The target is the phage gp6-like head-tail connector protein from Bacillales.

Target sequence: MPLNMDLLKKYLRIDGSEDDDILALLVESAKKDLMDSGVPEPVGGFVDQRYDLLIMLHVGMYYENRDSTVNVEKFNTMYQNLLLKLKSR

Starting binder sequence: SRSRFSADDLRELAREIIKEGTYMANDILEFARERKEAGLSTERETRNYIFLAAVTIEGATDTANDVLKIAERKAAQ

Modelled complex:
């Protein structure tokens, strides 16, 4: 199951569609960053929940970065730890 | 000047990581339930959402534990 945009919006507390274009851009940017880090998008319709979690964390850090650096630190720590483990599989 | 992260700072970070992982997992499970009840998700899709919530808790727990190990090392210095 690819990451559902409505799930992403629930996670980010987004109630409308005003940011749909920017959210899509952030998801694509996250996929490119993960590819550049050695974690390619699953192929053939295969679902990788750890990949989906990495996308959610990546988008969350960028979208919420307008608020506070304290909030970003907890997401970045979880993201970096999970990224390291995924690169080692 | 002080260290970027004291042992107490790291313990607080670990608690925040668990809290956020719990909130994320609850959001995922609530989303999965709502879609199932609305007839918008297959059984397989619902199972995949439950696995995503489980992976979220696992990731938060593993990360928090790693942070706590660093905190204990700093406390011993």
């Amino acid at each position: 199951m690819p990451l559902n945009m409505d799930l992403l919006k629930k996670y980010l507390r987004i109630d409308g569609s005003e940011d749909d274009d920017i959210l899509a851009l952030l998801v694509e940017s996250a996929k490119k960053d993960l590819m550049d880090s050695g974690v390619p998008e699953p192929v053939g319709g295969f679902v990788d929940q750890r990949y989906d979690l990495l996308i959610m964390l990546h988008v969350g850090m960028y979208y919420e970065n307008r608020d506070s650096t304290v909030n970003v630190e907890k997401f970045n720590t979880m993201y970096q730890n999970l990224l390291l483990k995924l690169k080692s599989r | 000047s002080r260290s970027r992260f004291s042992a107490d700072d790291l313990r607080e970070l670990a608690r925040e990581i668990i809290k956020e992982g719990t909130y994320m997992a609850n959001d995922i499970l609530e989303f999965a339930r709502e879609r199932k009840e609305a007839g918008l998700s297959t059984e397989r899709e619902t199972r995949n959402y439950i696995f995503l919530a489980a992976v979220t808790i696992e990731g938060a727990t593993d990360t928090a534990n790693d942070v706590l190990k660093i905190a204990e090392r700093k406390a011993a210095q």

All structures and binding effects described here were computed, and none was measured.

## Step 1

With Phe31Val + Thr56Val, the binder came out behind its parent, the starting design, in the prediction. The substitutions removed an aromatic ring from helix 1 and a hydroxyl from helix 2. Neither design was placed reliably on the target, so contacts could not explain the difference.

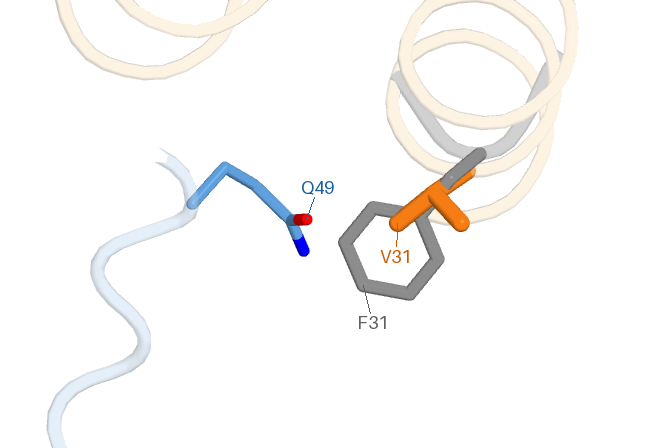
Phe31Val near target Gln49, with the parent overlaid on the variant's pose, the old side chain gray, the new one orange and target residues blue. The close-ups each come from a single predicted structure, whose polar contacts are dashed; the text follows the consensus of the predictions, so the two can differ.

## Step 2

The modelled interface deteriorated with Ile28Gly + Glu34Gln + Arg35Gly. Two flexible glycines may have destabilized helix 1, although the binding mode remained uncertain.

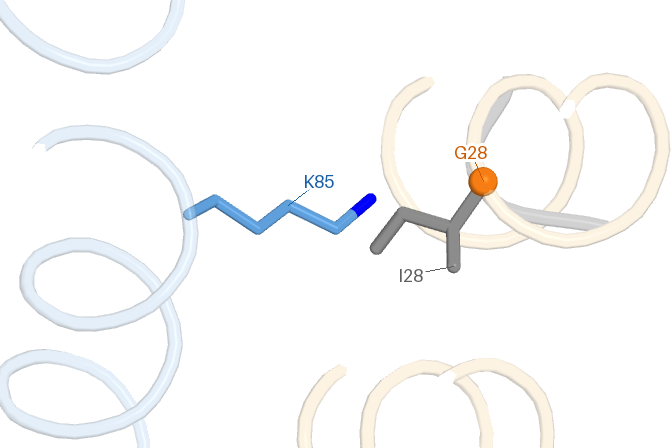
Ile28Gly near target Lys85, with the parent overlaid on the variant's pose.

## Step 3

Asp27Ala + Phe31Val + Leu52Phe fell behind in the prediction. Trimming two side chains on helix 1 and enlarging one on helix 2 yielded no dependable placement.

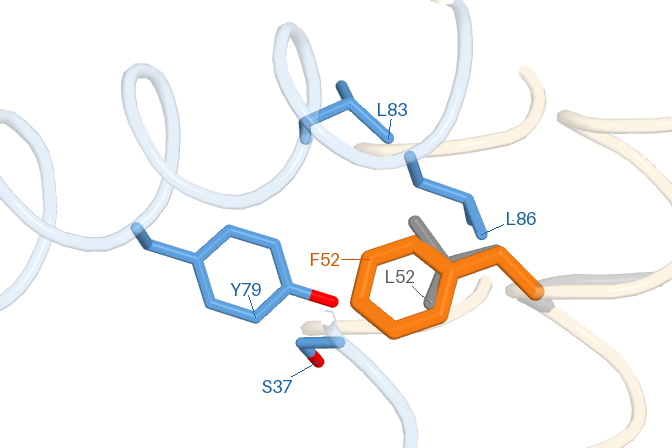
Leu52Phe with target Ser37, Tyr79, Leu83 and Leu86, the parent superimposed on the variant.

## Step 4

Under Phe31Arg + Glu34Leu + Phe51Tyr + Val55Asn, the modelled interface deteriorated. Three hydrophobic side chains became more polar and an acid became hydrophobic, but their partners could not be assigned.

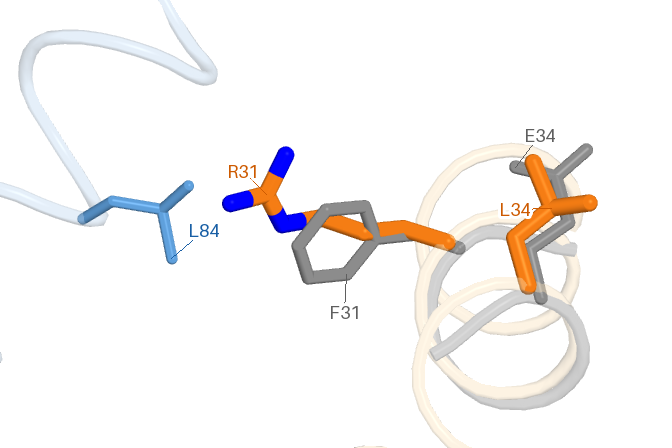
Phe31Arg + Glu34Leu with target Leu84, the parent superimposed on the variant.

## Step 5

The prediction put Met24Leu + Glu34Gln behind the parent. These fairly conservative changes to helix 1 left the binder's position unresolved.

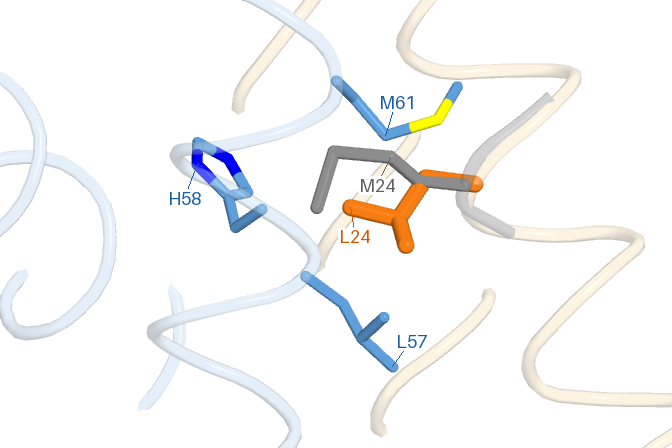
Met24Leu near target Leu57, His58 and Met61, with the parent aligned to the variant.

## Step 6

Glu20Gln + Phe31Trp + Arg35Thr + Asp66Ser came out behind in the prediction. With three fewer charged residues and a larger ring, the binder still lacked a credible binding mode.

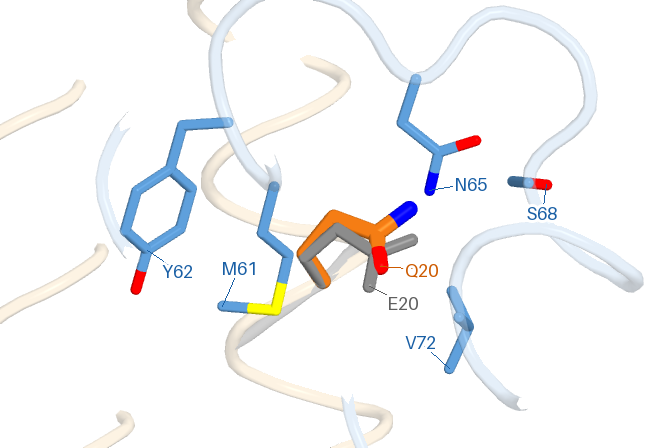
Glu20Gln near target Met61, Tyr62 and Asn65, with the parent aligned to the variant.

## Step 7

With Phe5Glu + Met24Phe + Asp27His + Val55Pro, the modelled interface deteriorated. Proline may have disturbed helix 2, but its effect was not isolated and the contacts were unreliable.

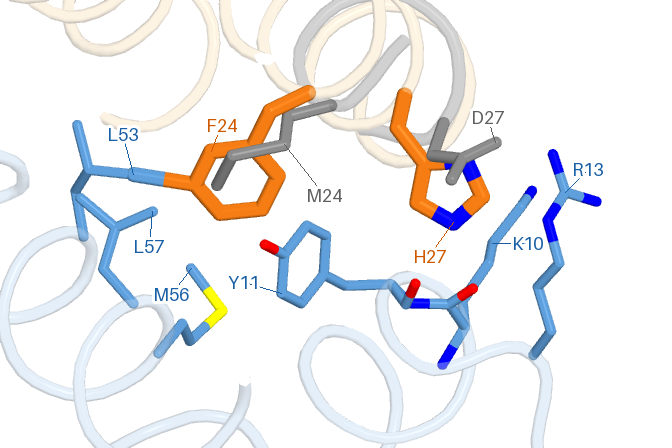
Met24Phe + Asp27His with target Lys10, Tyr11, Arg13, Leu53, Met56 and Leu57.

## Step 8

Met24Arg + Arg35His, both on helix 1, finished behind in the prediction. A charge replaced a hydrophobic side chain at position 24, and placement stayed uncertain. The starting design remained the parent.

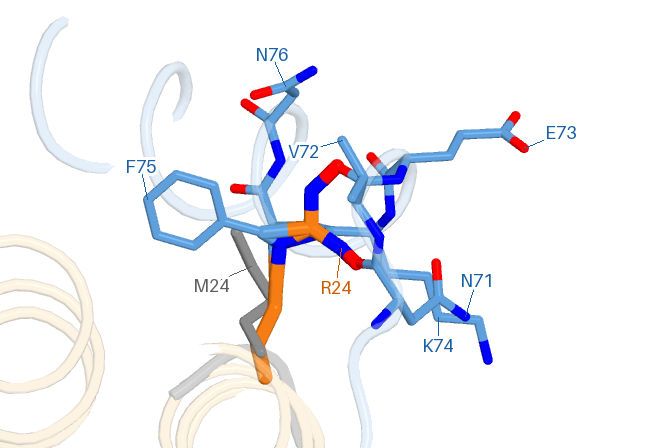
Met24Arg near target Asn71 through Asn76, with the parent overlaid on the variant's pose.

## Step 9

With Asp27Val + Phe51Ala + Glu58Tyr + Gly59Glu, the modelled interface improved greatly, and this variant became the parent. The binder now had a well-defined position. On helix 1, Val27 lay against target Lys10 and Tyr11, whose aliphatic stem and aromatic ring plausibly suited a small hydrophobic partner. On helix 2, Ala51 met target Gln49, while Tyr58 only grazed target Arg50 and Lys85.

Glu59 supplied a side chain where glycine had none, forming salt bridges with those two basic residues and resting against target Leu53 and Leu82. This pairing probably helped anchor the helix, but no substitution could be credited alone.

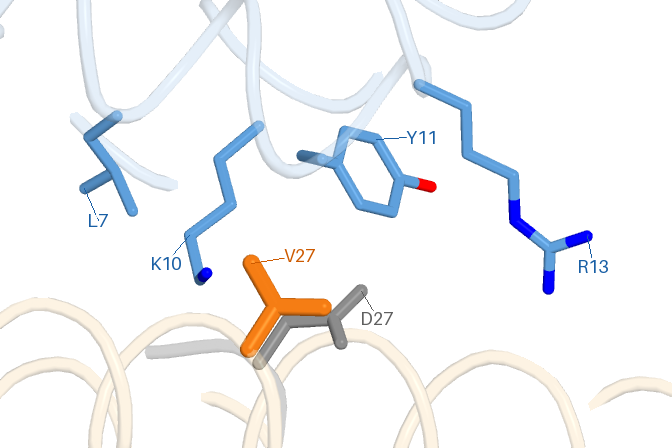
Asp27Val with target Leu7, Lys10, Tyr11 and Arg13.

## Step 10

Phe31Tyr + Tyr49Leu + Leu52Ile + Val67Gln came out behind the new parent in the prediction. Binder Phe31 had covered target Asn4, Asp6, Leu7 and Lys10; tyrosine hydrogen-bonded to the first and stayed against the others. Ile52 added target Pro2 and Asp52 to its neighbours, and Gln67 engaged target Thr77 more fully. However, Leu49 only brushed target Leu7, where Tyr49 had packed, a loss that may have outweighed the gains.

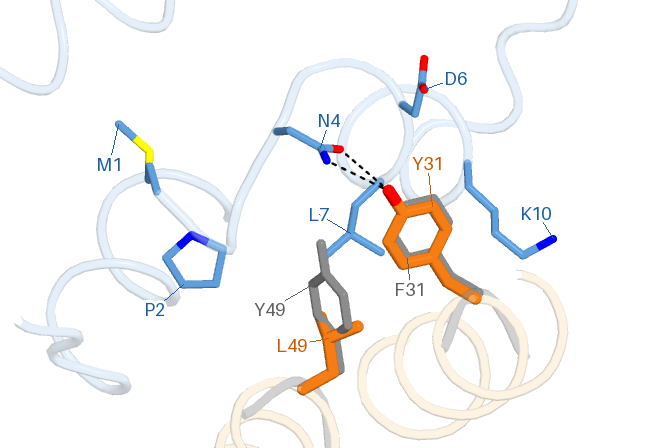
Phe31Tyr + Tyr49Leu with target Pro2, Asn4, Asp6, Leu7 and Lys10.

## Step 11

Ile17Val + Glu30Lys + Ala51Pro fell far behind in the prediction. Binder Glu30 had formed a salt bridge with target Lys10, and the reversal put two positive charges together. The shorter Val17 lost target Thr77, while Pro51 kept target Gln49 but may have strained helix 2. Repulsion was a likely contributor, though it was not tested separately.

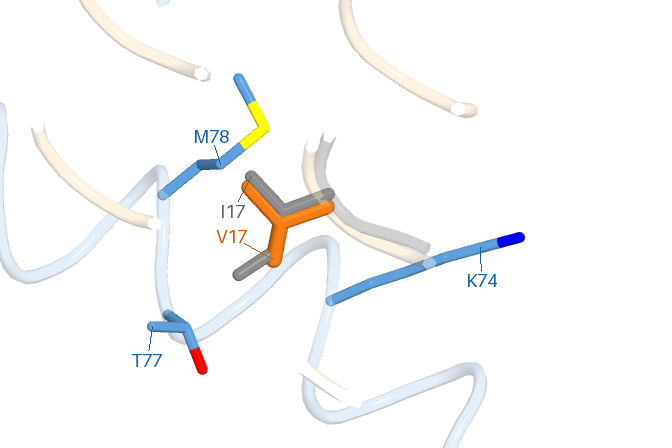
Ile17Val with target Lys74, Thr77 and Met78.

## Step 12

After Phe31Ala + Asp66Arg, the modelled interface deteriorated sharply. Ala31 retained target Lys10 but lost target Asn4, Asp6 and Leu7. New hydrogen bonds, including those from binder Arg66 and Asp62 to target Asn81, apparently could not replace the ring's broad coverage.

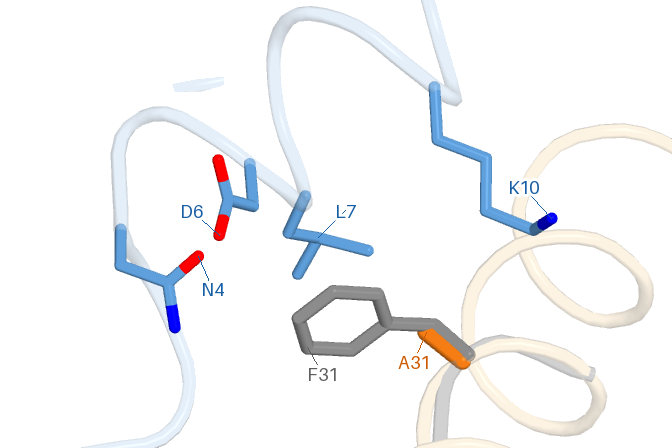
Phe31Ala with target Asn4, Asp6, Leu7 and Lys10.

## Step 13

Thr56Val + Tyr58Glu came out ahead in the prediction, and both helix 2 substitutions were carried forward. Val56 rested on target Leu53 as threonine had, but offered it a wholly nonpolar surface. Glu58, the starting residue, replaced tyrosine's glancing contacts with a salt bridge to target Arg50. Either could explain the gain. Thr56Val had also appeared in step 1, but alongside Phe31Val and in a binder without a settled position.

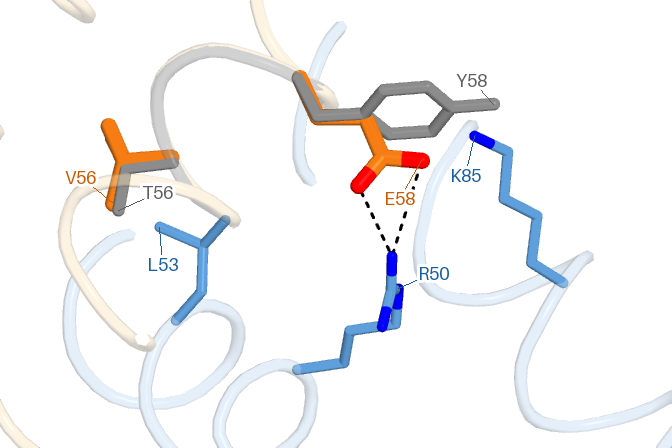
Thr56Val + Tyr58Glu with target Arg50, Leu53 and Lys85.

## Step 14

With Met24Gln + Val27Ser + Phe31Tyr, the modelled interface deteriorated severely, and the binder could no longer be placed reliably. In the parent, Met24 had nestled against target Tyr11, Leu53 and Met56, and Val27 against target Lys10 and Tyr11. Polar replacements probably suited this largely hydrophobic surface poorly; the share of the added hydroxyl at binder position 31 was unclear.

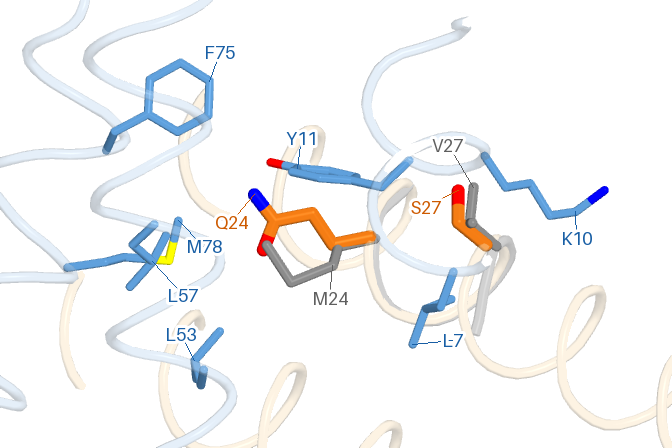
Met24Gln + Val27Ser near target Leu7, Lys10, Tyr11 and Leu53, with the variant overlaid on the parent's pose.

## Step 15

Tyr23Arg + Met24Ile + Phe31Val + Ala51Arg landed far behind in the prediction. Binder Arg23 kept the hydrogen bond to the backbone of target Tyr11, but exchanged one to target Arg13 for an encounter between like charges. Ile24 lost target Leu53 and Met56, and Val31 lost target Asn4 and Asp6, while Arg51 still met target Gln49. Repulsion and thinner packing along helix 1 offered a plausible explanation.

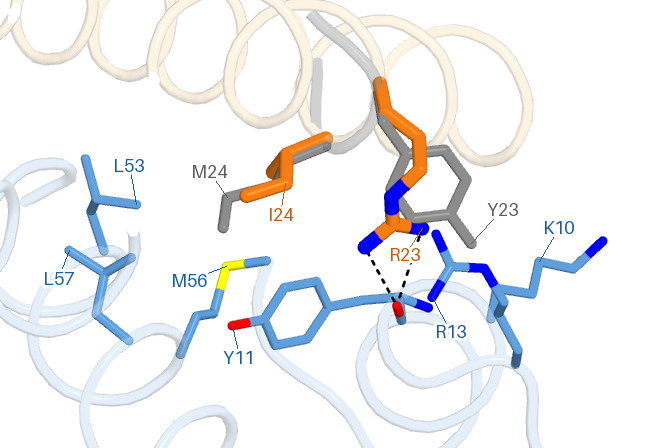
Tyr23Arg + Met24Ile with target Tyr11, Arg13, Leu53 and Met56.

## Step 16

Arg2Leu + Leu13Asp + Asp66Asn improved the modelled interface and gave the next parent. Binder Asp66 had scarcely reached target Asn81, whereas Asn66 hydrogen-bonded to it, as did binder Asp62. Met24 also gained target Leu57. Loop position 2 made no lasting contact before or after.

Asp13 gave up leucine's packing against target Glu73 and Lys74, and binder Ile17 and Glu20 also lost contacts. The new hydrogen bonds may have compensated, although similar bonds had not rescued step 12, so the contacts explained the gain only partly.

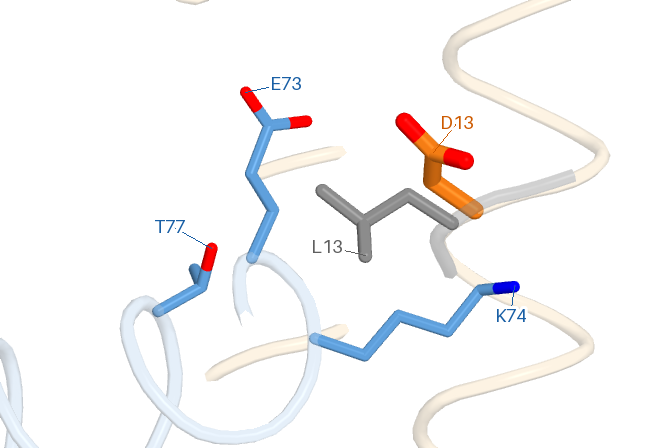
Leu13Asp with target Glu73, Lys74 and Thr77.

## Step 17

Following Phe31Gln + Leu52His, the modelled interface deteriorated greatly. Of the ring's former partners, Gln31 retained only target Leu7, which binder Tyr49 stopped covering. His52 kept target Gln49 and brought a polar ring against target Leu53. Both substitutions may have reduced the hydrophobic match.

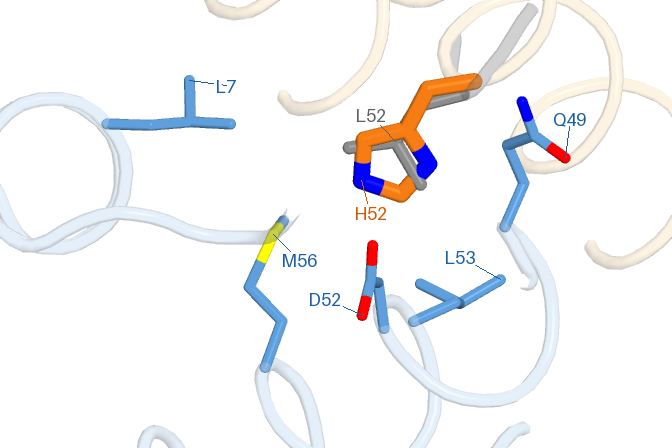
Leu52His with target Leu7, Gln49, Asp52, Leu53 and Met56.

## Step 18

Arg35Glu + Leu52Phe came out about level in the prediction, and the parent was kept. Phe52 reached beyond target Gln49 to target Leu7, Asp52, Leu53 and Met56, but binder Ala51 and Val55 lost their packing against target Gln49. Glu35 dropped arginine's faint contacts with target Asn4 and Asp6. The gains and losses may have cancelled.

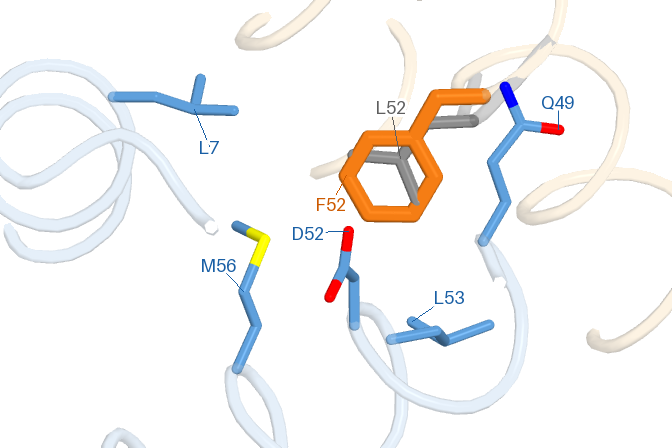
Leu52Phe with target Leu7, Gln49, Asp52, Leu53 and Met56.

## Step 19

Asp13Glu + Val27Lys + Glu45Gln + Asn48Ser came out far behind in the prediction, with no trustworthy binding mode. In the parent, Asp13 had no regular partner, Glu45 touched target Met1 and Asn48 touched target Val47. Lysine in place of binder Val27 would put a long, positive side chain beside target Lys10, a possible cause that was not isolated.

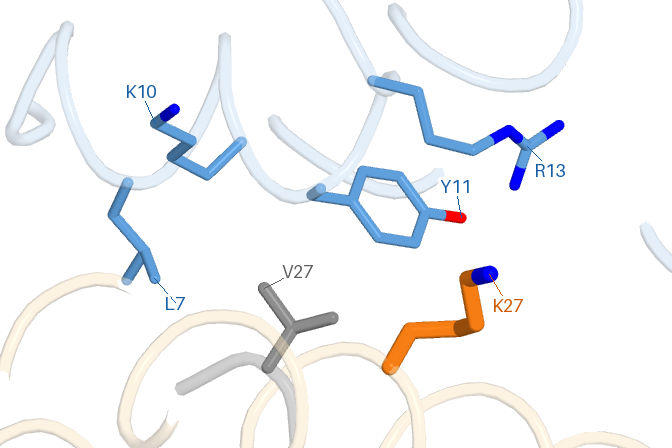
Val27Lys with target Leu7, Lys10, Tyr11 and Arg13.

## Final design and target preferences

The step 16 variant was the best overall, far ahead of the start in the prediction. It carried Arg2Leu + Leu13Asp + Asp27Val + Phe51Ala + Thr56Val + Gly59Glu + Asp66Asn.

Final binder sequence: SLSRFSADDLREDAREIIKEGTYMANVILEFARERKEAGLSTERETRNYIALAAVVIEEATDTANNVLKIAERKAAQ

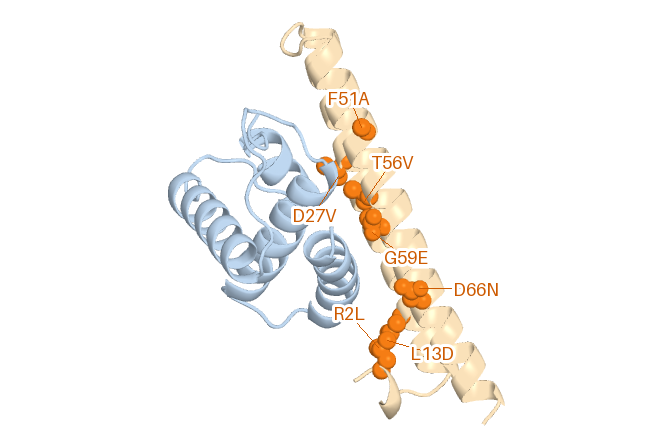
The final complex, with the target pale blue, the binder pale orange and side chains that differ from the start as orange spheres.

On binder helix 1, the predictions favored hydrophobic Met24, Val27 and Phe31 against the surface around target Leu7, Lys10, Tyr11 and Leu53. Beside them, binder Tyr23 hydrogen-bonded to target Tyr11 and Arg13, and binder Glu30 and Glu34 paired with target Lys10.

On helix 2, they favored Tyr49 against target Leu7, a small Ala51 beside target Gln49 and nonpolar Val56 against target Leu53, with leucine or phenylalanine tolerated at position 52. Acids at binder positions 58, 59 and 62 complemented target Arg50 and Lys85, while Asp62, Thr63 and Asn66 supplied hydrogen bonds to target Asn81.

Because substitutions always came in groups, these preferences remained inferences. The predictions disfavored variants with positive charges at binder positions 23, 27 or 30, polar residues at 24 or 27, replacements of Phe31, or new glycines or prolines within the helices.